# Tuning a minibinder one trial at a time

The target was an antibiotic biosynthesis monooxygenase from Roseobacteraceae.

Target sequence: MILEIVRITVKEGTGDAFVQAMDEAMPLFKATEGCHGIEVLRSFEHPRHYFCLVKWDDVEAHTEKFQKSPDYKKLFNLIGATIEGEIETSHCEFLLRST

Starting binder sequence: NEPLTEEEESFYRAVRQVLVDYYDEEELEAIAESEDVDEELYEFVEEFADGFEGITEESIRKVVEWMKEYLRELLASR

Predicted starting complex, target first:
């Protein structure tokens, strides 16, 4: 199990549209083999910065199953116009958890 | 290559990201070296045009030229 962390900056005034588009896109993630959930976050410090947190079985579930599918194109048809600048992606392993 | 407007730049960056994620390295190389690279890239880029404001056929052709340059640089660095 790994976590994909994506930081997305949206164009000014498009935050609600981005969230709505991501809500419409959630089934695309959930339908992908090896996806275990998605969360969308907005930064308090930088209100145009959004984070997508996606749990995958492994990196290849994201890069080879989701990104190589028609659903990835559908995702960008939903969100592409709201995005400003480069998307920053990291795949992370879980190391520590406090219970 | 011709300068992109602010909207064309946003469009280019989004579609460029999809291209390099959707295709593997061998497929990207095949596209970049194809005799039909202009038509293949135009079709890929056009698929996303409806989602953006101010994107014309001229905009798509400009983006295709920038994308060709990007692919050449990307593959040369590998």
């Amino acid at each position: 199990m790994i976590l994909e962390i994506v930081r997305i900056t949206v164009k000014e005034g498009t935050g609600d549209a981005f969230v709505q588009a991501m809500d419409e896109a959630m089934p695309l993630f959930k339908a992908t083999e090896g996806c275990h959930g998605i969360e969308v976050l907005r930064s308090f410090e930088h209100p145009r910065h959004y984070f997508c947190l996606v749990k995958w079985d492994d990196v290849e579930a994201h890069t080879e199953k989701f990104q190589k599918s028609p659903d990835y194109k559908k995702l960008f048809n939903l969100i592409g116009a709201t995005i400003e600048g480069e998307i920053e992606t990291s795949h992370c392993e879980f190391l520590l958890r406090s219970t | 290559n011709e300068p992109l407007t602010e909207e064309e730049e946003s469009f280019y960056r989004a579609v460029r990201q999809v291209l390099v994620d959707y295709y593997d390295e061998e497929e990207l190389e095949a596209i970049a070296e194809s005799e039909d690279v202009d038509e293949e890239l135009y079709e890929f880029v056009e698929e996303f045009a409806d989602g953006f404001e101010g994107i014309t056929e001229e905009s798509i052709r400009k983006v295709v030229e920038w994308m060709k340059e990007y692919l050449r640089e990307l593959l040369a660095s590998r």

Every structure and outcome described here was computed, and none was confirmed by experiment.

## Trial 1: Gln17His

Gln17His, in the binder's first helix, made predicted binding much stronger than in the starting design. Glutamine had only grazed the target's Tyr72 and Glu86. Histidine hydrogen-bonded to Tyr72 and packed against the target's Phe76 and Ile87, while binder Asp21 gained a hydrogen bond to target Gln67. Turning a loose contact into a well-seated one probably helped. This variant became the working design.

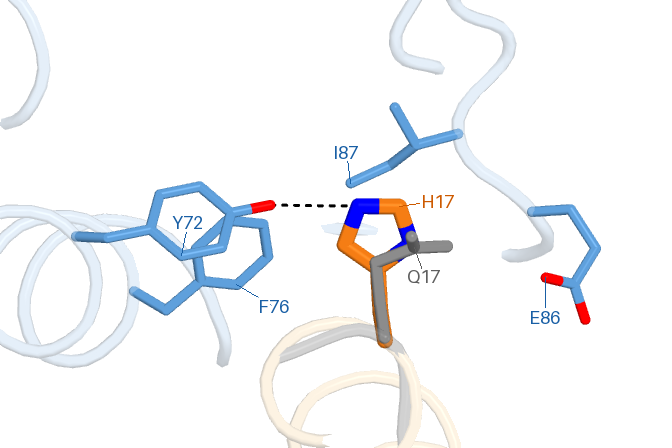
Gln17His, with the old side chain gray, the new one orange, and target Tyr72, Phe76, Glu86 and Ile87 blue. Here and below, any dashes link polar atoms that lie close in one sampled model; a bond that most other predictions lack is treated as absent in the text.

## Trial 2: Asp21Thr and Glu47Gln

Together, Asp21Thr in helix 1 and Glu47Gln in helix 3 were predicted to destabilize the complex greatly. Threonine still lay against the target's Gln67 and Tyr72 but lacked aspartate's hydrogen bonds to them. Neutral glutamine gave up the salt bridge to target Lys73 and a backbone hydrogen bond to target Asn77. Either mutation could have been responsible, and both were discarded.

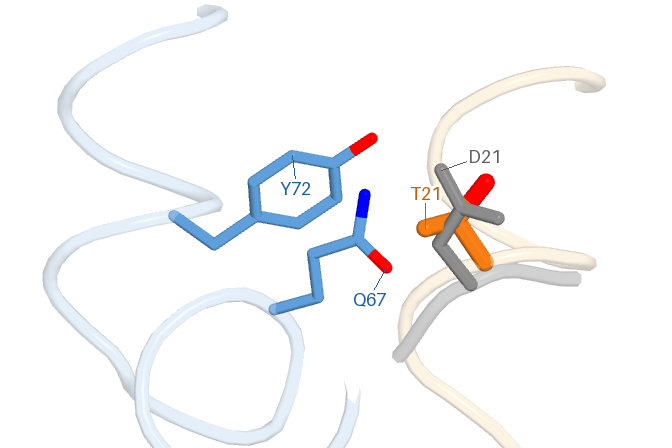
Asp21Thr beside target Gln67 and Tyr72.

## Trial 3: Glu25Asp

Glu25Asp, in helix 2, left predicted binding essentially unchanged. Neither side chain made lasting contact with the target, so shortening it while preserving its charge presumably disturbed little. Glu25 stayed.

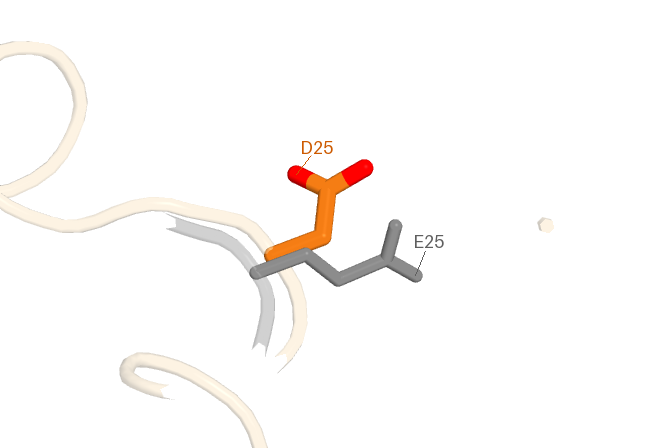
Glu25Asp, with no target residue near enough to be drawn.

## Trial 4: Arg13Tyr and Phe52Leu

The modelled interaction got far weaker with Arg13Tyr in helix 1 and Phe52Leu in the loop after helix 3. Arginine had formed a salt bridge with target Glu86, and phenylalanine had rested on target Gly80 and Ala81. Such small residues leave a shallow surface that a flat ring may cover better than leucine. The variant could not be placed reliably, however, so its new contacts were unknown. Neither mutation was kept.

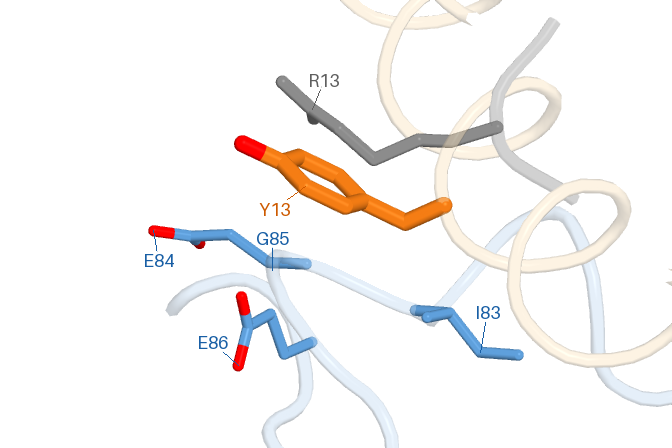
Arg13Tyr near target Ile83, Glu84, Gly85 and Glu86.

## Trial 5: Asp21Gly

Asp21Gly was computed to be unfavorable. Aspartate had hydrogen-bonded to the target's Gln67 and Tyr72, whereas glycine scarcely reached them. Binder His17 also lost its hydrogen bond to Tyr72. In this design, the aspartate may have steadied its neighbors as well as making contacts itself. It was retained.

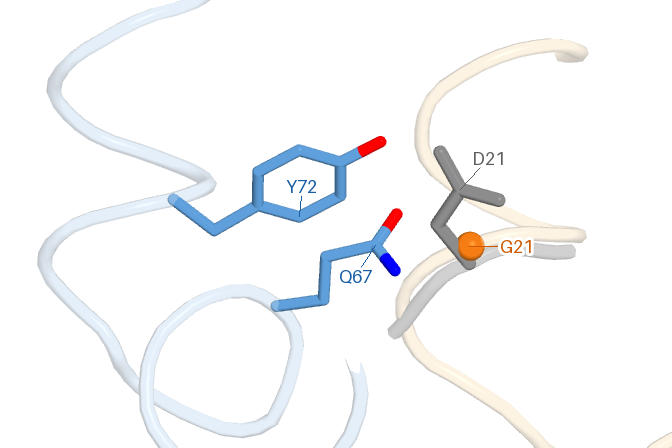
Asp21Gly beside target Gln67 and Tyr72.

## Trial 6: Tyr22Arg

With Tyr22Arg in helix 1, predicted binding was much weaker. The tyrosine had packed against the target's Lys68, Ser69 and Lys73, and no trustworthy binding arrangement emerged without it. An aromatic ring can lie along the hydrocarbon stems of lysines, while arginine brings a like charge toward them. Lost packing and repulsion were both plausible causes. Tyr22 remained.

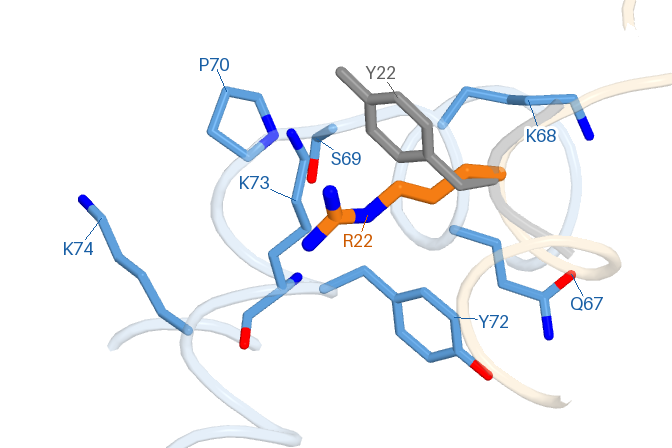
Tyr22Arg laid onto the earlier design's pose, near target Lys68, Ser69 and Lys73.

## Trial 7: Tyr22Gln and Phe48Tyr

Combining Tyr22Gln with Phe48Tyr in helix 3 was computed to be highly unfavorable, and the binder's position became uncertain. Glutamine removed the ring beside target Lys68, Ser69 and Lys73 without adding charge. Phe48Tyr put a hydroxyl on a ring that had packed against target Lys73 and Phe76. Losing the ring at 22 would explain both this trial and the previous one, but the hydroxyl might also have been costly. Both mutations were dropped.

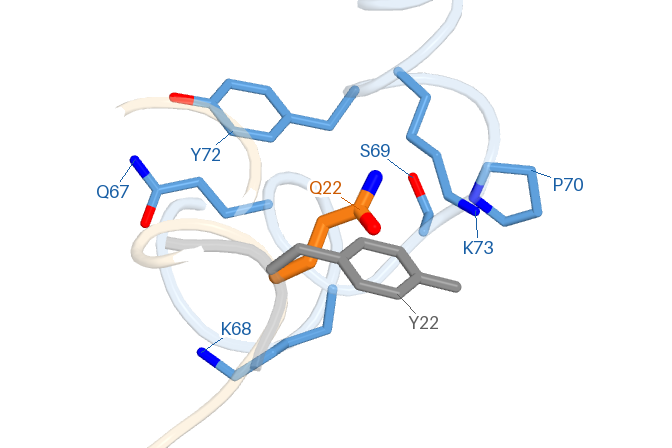
Tyr22Gln overlaid on the earlier design's pose, near target Lys68, Ser69 and Lys73.

## Trial 8: Phe44Leu and Phe52Gly

Phe44Leu in helix 3, paired with Phe52Gly, was predicted to destabilize the complex severely. The binder's Phe44 had touched target Lys73, and its Phe52 had covered target Gly80 and Ala81, which glycine has no side chain to do. No dependable model of the new interface was obtained, and the two effects could not be separated. The working design kept both rings.

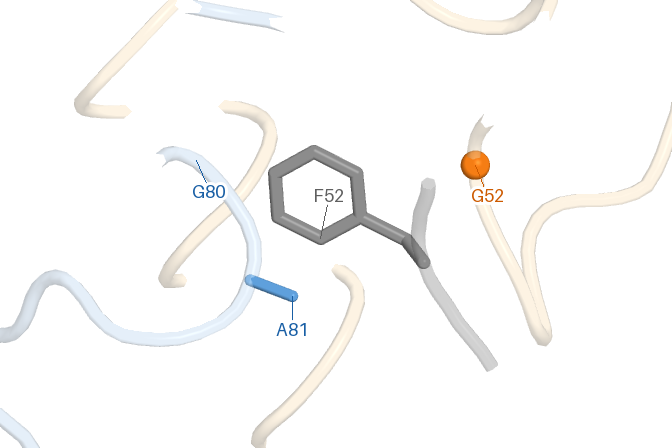
Phe52Gly opposite target Gly80 and Ala81.

## Trial 9: Ala14Val

Ala14Val, in helix 1, made the modelled interaction stronger. Alanine had fallen just short of packing against the target's Phe76 and Gly80, whereas valine settled onto Gly80. A glycine in a target helix leaves room for a partner's side chain, and valine's extra methyl groups probably filled it. Val14 joined the working design.

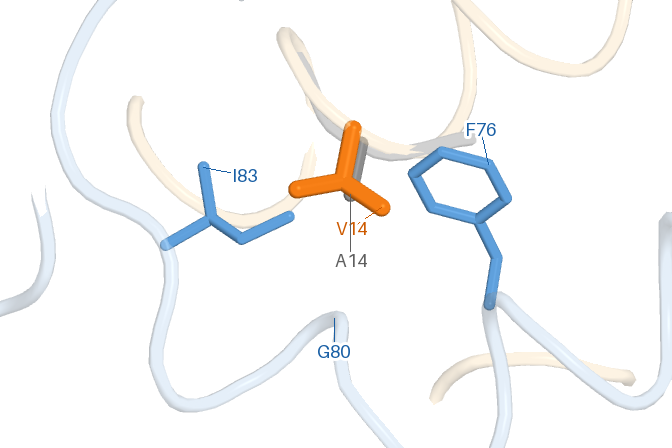
Ala14Val near target Phe76, Gly80 and Ile83.

## Trial 10: Asp24Tyr and Gly51Ser

Asp24Tyr, in the loop after helix 1, and Gly51Ser, in helix 3, were together predicted to stabilize the complex. Tyrosine packed against target Lys68, which aspartate had only brushed despite its opposite charge. Gly51 had hardly touched target Ala81, whereas serine packed against target Asn77 and hydrogen-bonded to it. A ring suits a lysine stem and a hydroxyl suits an amide, so either could have helped. Both were carried forward.

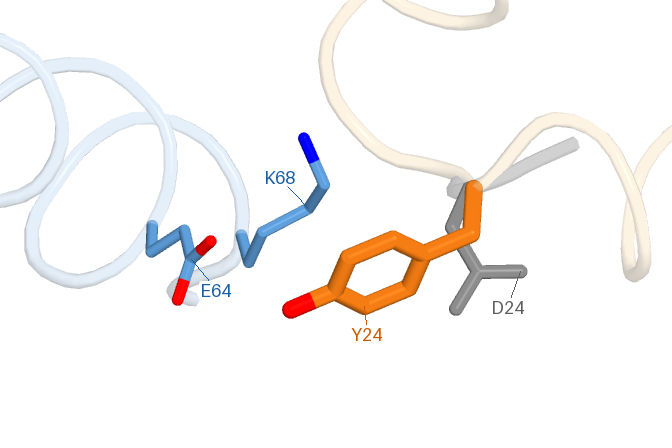
Asp24Tyr near target Glu64 and Lys68.

## Trial 11: Val14Ala

Predicted binding was weaker after the reversion Val14Ala. Valine's packing on target Gly80 gave way to alanine's faint contact with Gly80 and Phe76. This mirrored trial 9 and supported the inference that the extra bulk was useful. Val14 was kept.

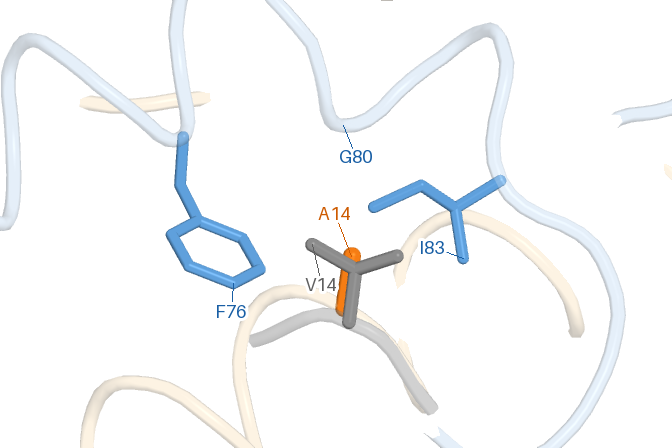
Val14Ala near target Phe76, Gly80 and Ile83.

## Trial 12: Tyr22Phe

Tyr22Phe was computed to be about neutral. Phenylalanine packed against the target's Lys68, Ser69 and Lys73, just as tyrosine had. Alongside the arginine and glutamine variants, this suggested that the ring mattered and its hydroxyl was dispensable. The working design retained tyrosine.

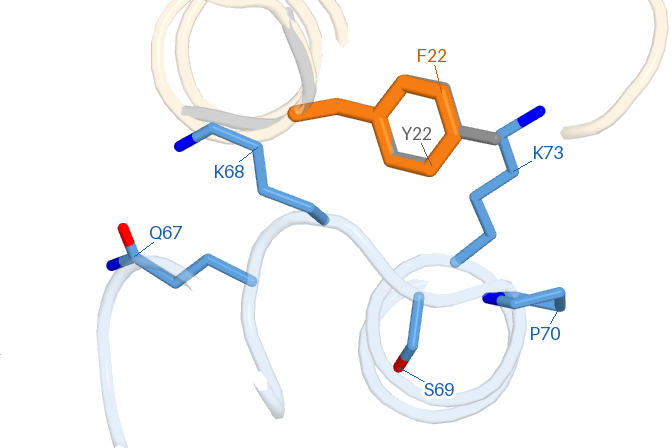
Tyr22Phe near target Lys68, Ser69 and Lys73.

## Trial 13: Arg13Gly

The modelled interaction hardly changed with Arg13Gly. Glycine lost both the packing against target Gly85 and Glu86 and the salt bridge to Glu86. Binder Arg16 also paired with that glutamate, perhaps making Arg13 redundant. This shifted suspicion in trial 4 toward Phe52Leu, although a tyrosine at 13 could have caused trouble of its own. Arg13 stayed.

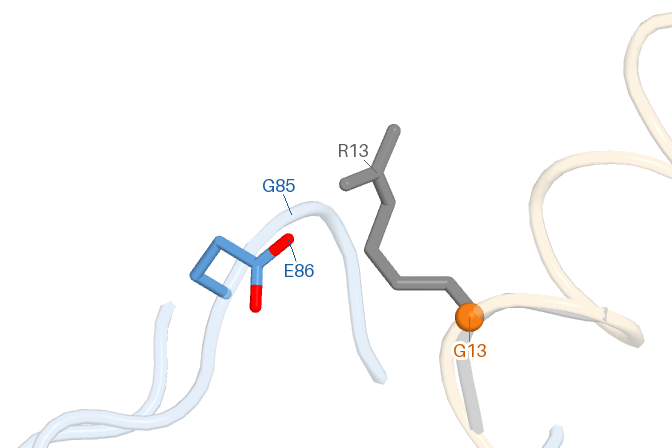
Arg13Gly beside target Gly85 and Glu86.

## Trial 14: Tyr24Ile and Phe52Ile

Tyr24Ile with Phe52Ile made predicted binding far weaker. Ile24 still packed against target Lys68, but Ile52 held only target Ala81 and no longer covered Gly80. Binder Val14 shifted from Gly80 to target Ile83, and binder Ser10 and Ser51 lost their hydrogen bonds to target Lys11 and Asn77, respectively. Every replacement of Phe52 had fared badly, suggesting a need for its ring, but each had come with a second mutation. The pair was rejected.

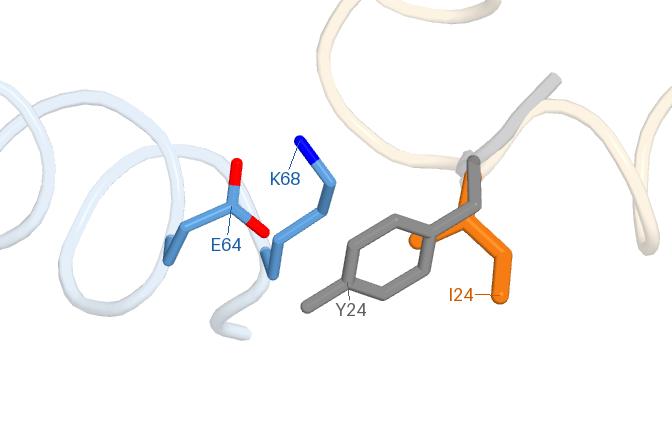
Tyr24Ile near target Glu64 and Lys68.

## Trial 15: Asp21Asn

Asp21Asn had little effect on predicted binding. Asparagine preserved the packing against target Gln67 and Tyr72, the hydrogen bond to Tyr72 and the backbone hydrogen bond to target Lys68, but lost the hydrogen bond to Gln67. A negative charge appeared unnecessary here. The mutation was not adopted.

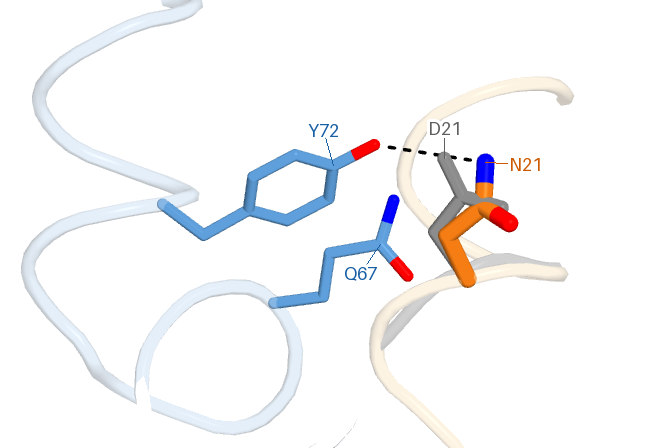
Asp21Asn beside target Gln67 and Tyr72.

## Trial 16: Asp21Gly

Asp21Gly, now tested in the later working design, was computed to be roughly neutral. The contacts with target Gln67 and Tyr72 disappeared, and binder His17 again lost its hydrogen bond to Tyr72. Unlike in trial 5, the backbone hydrogen bond to target Lys68 survived. Val14, Tyr24 and Ser51, added to the binder since then, may have made it less dependent on the aspartate. Asp21 remained.

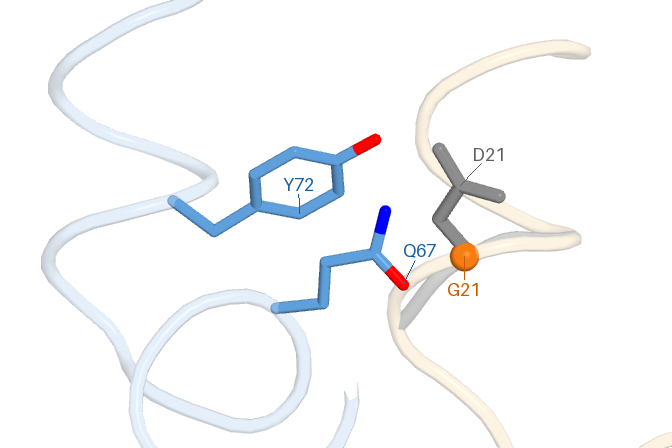
Asp21Gly in the later design, beside target Gln67 and Tyr72.

## Trial 17: His17Asn

With His17Asn, the modelled interaction stayed about as strong. Asparagine gave up histidine's hydrogen bond to target Tyr72 and its packing on target Phe76 and Ile87, but hydrogen-bonded to target Glu86. That bond may have compensated, since the original glutamine had made no firm contact, though the contacts alone did not explain so even a trade. His17 was retained.

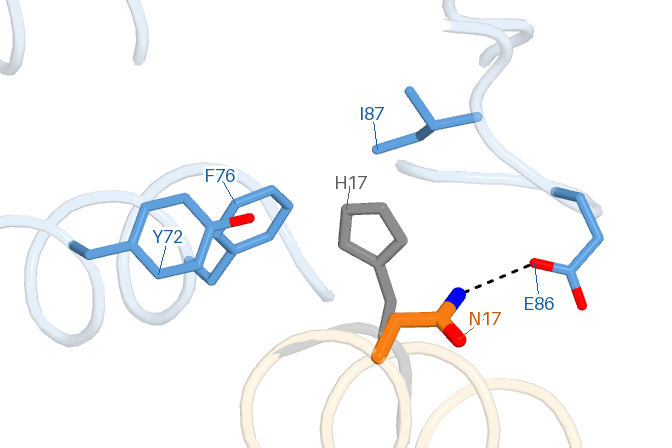
His17Asn among target Tyr72, Phe76, Glu86 and Ile87.

## Trial 18: Glu7Lys

Glu7Lys, early in helix 1, left predicted binding much as it was. The salt bridge to target Lys11 vanished, and the new lysine found no stable partner. Water competes for exposed charges, which may be why this pair contributed little. Glu7 stayed.

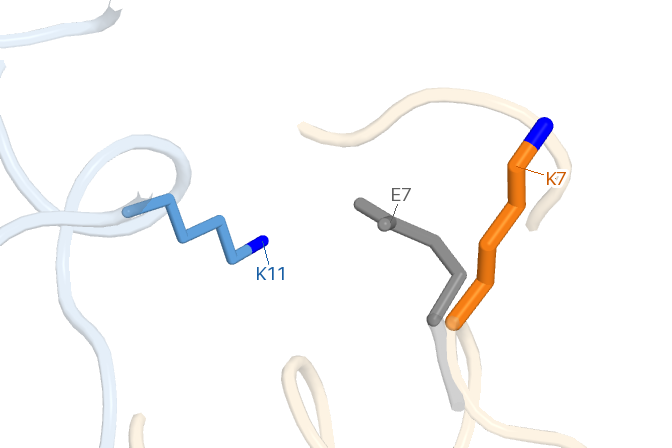
Glu7Lys near target Lys11.

## The best design and what the target wants

The best design was the one reached in trial 10, carrying Ala14Val, Gln17His, Asp24Tyr and Gly51Ser. Its interface was modelled with confidence, and its predicted binding was much stronger than at the start.

Final binder sequence: NEPLTEEEESFYRVVRHVLVDYYYEEELEAIAESEDVDEELYEFVEEFADSFEGITEESIRKVVEWMKEYLRELLASR

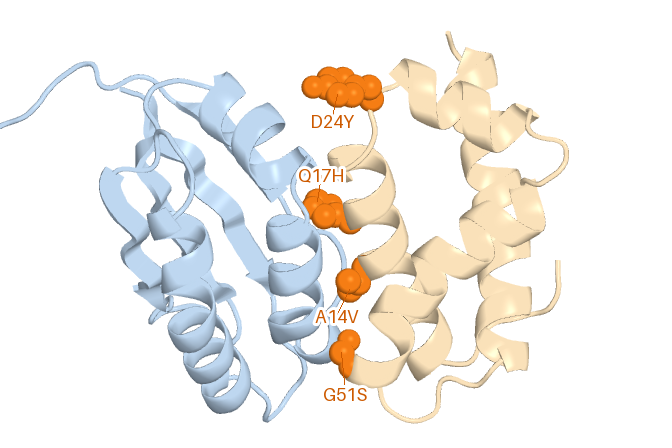
The final complex, with the target pale blue, the binder pale orange, and side chains that differ from the start as orange spheres.

The predictions favored close packing along the target's helical surface from Gln67 to Ala81. Binder position 22 wanted an aromatic ring, tyrosine or phenylalanine, against target Lys68, Ser69 and Lys73. Position 14 did better with valine than alanine over target Gly80. Phenylalanine at 52 appeared to suit the adjoining Gly80 and Ala81 surface, though that evidence came only from paired mutations. Binder Val18 and Phe48 packed against target Phe76 but were never changed alone.

Among polar contacts, the predictions favored a side chain at binder position 17 that could form a hydrogen bond. Histidine gave the largest gain, and asparagine later matched it. Aspartate or asparagine suited position 21, which tolerated glycine only in the later design. Tyr24 and Ser51 were favored as a pair, facing target Lys68 and Asn77.

The binder's salt bridges from Glu7 and Arg13 were individually expendable, while the one from Glu47 to target Lys73 was never tested alone and was safer to keep. Above all, the predictions argued against replacing the ring at 22 with a charged or flexible polar side chain and, less directly, against trading Phe52 for an aliphatic residue or glycine.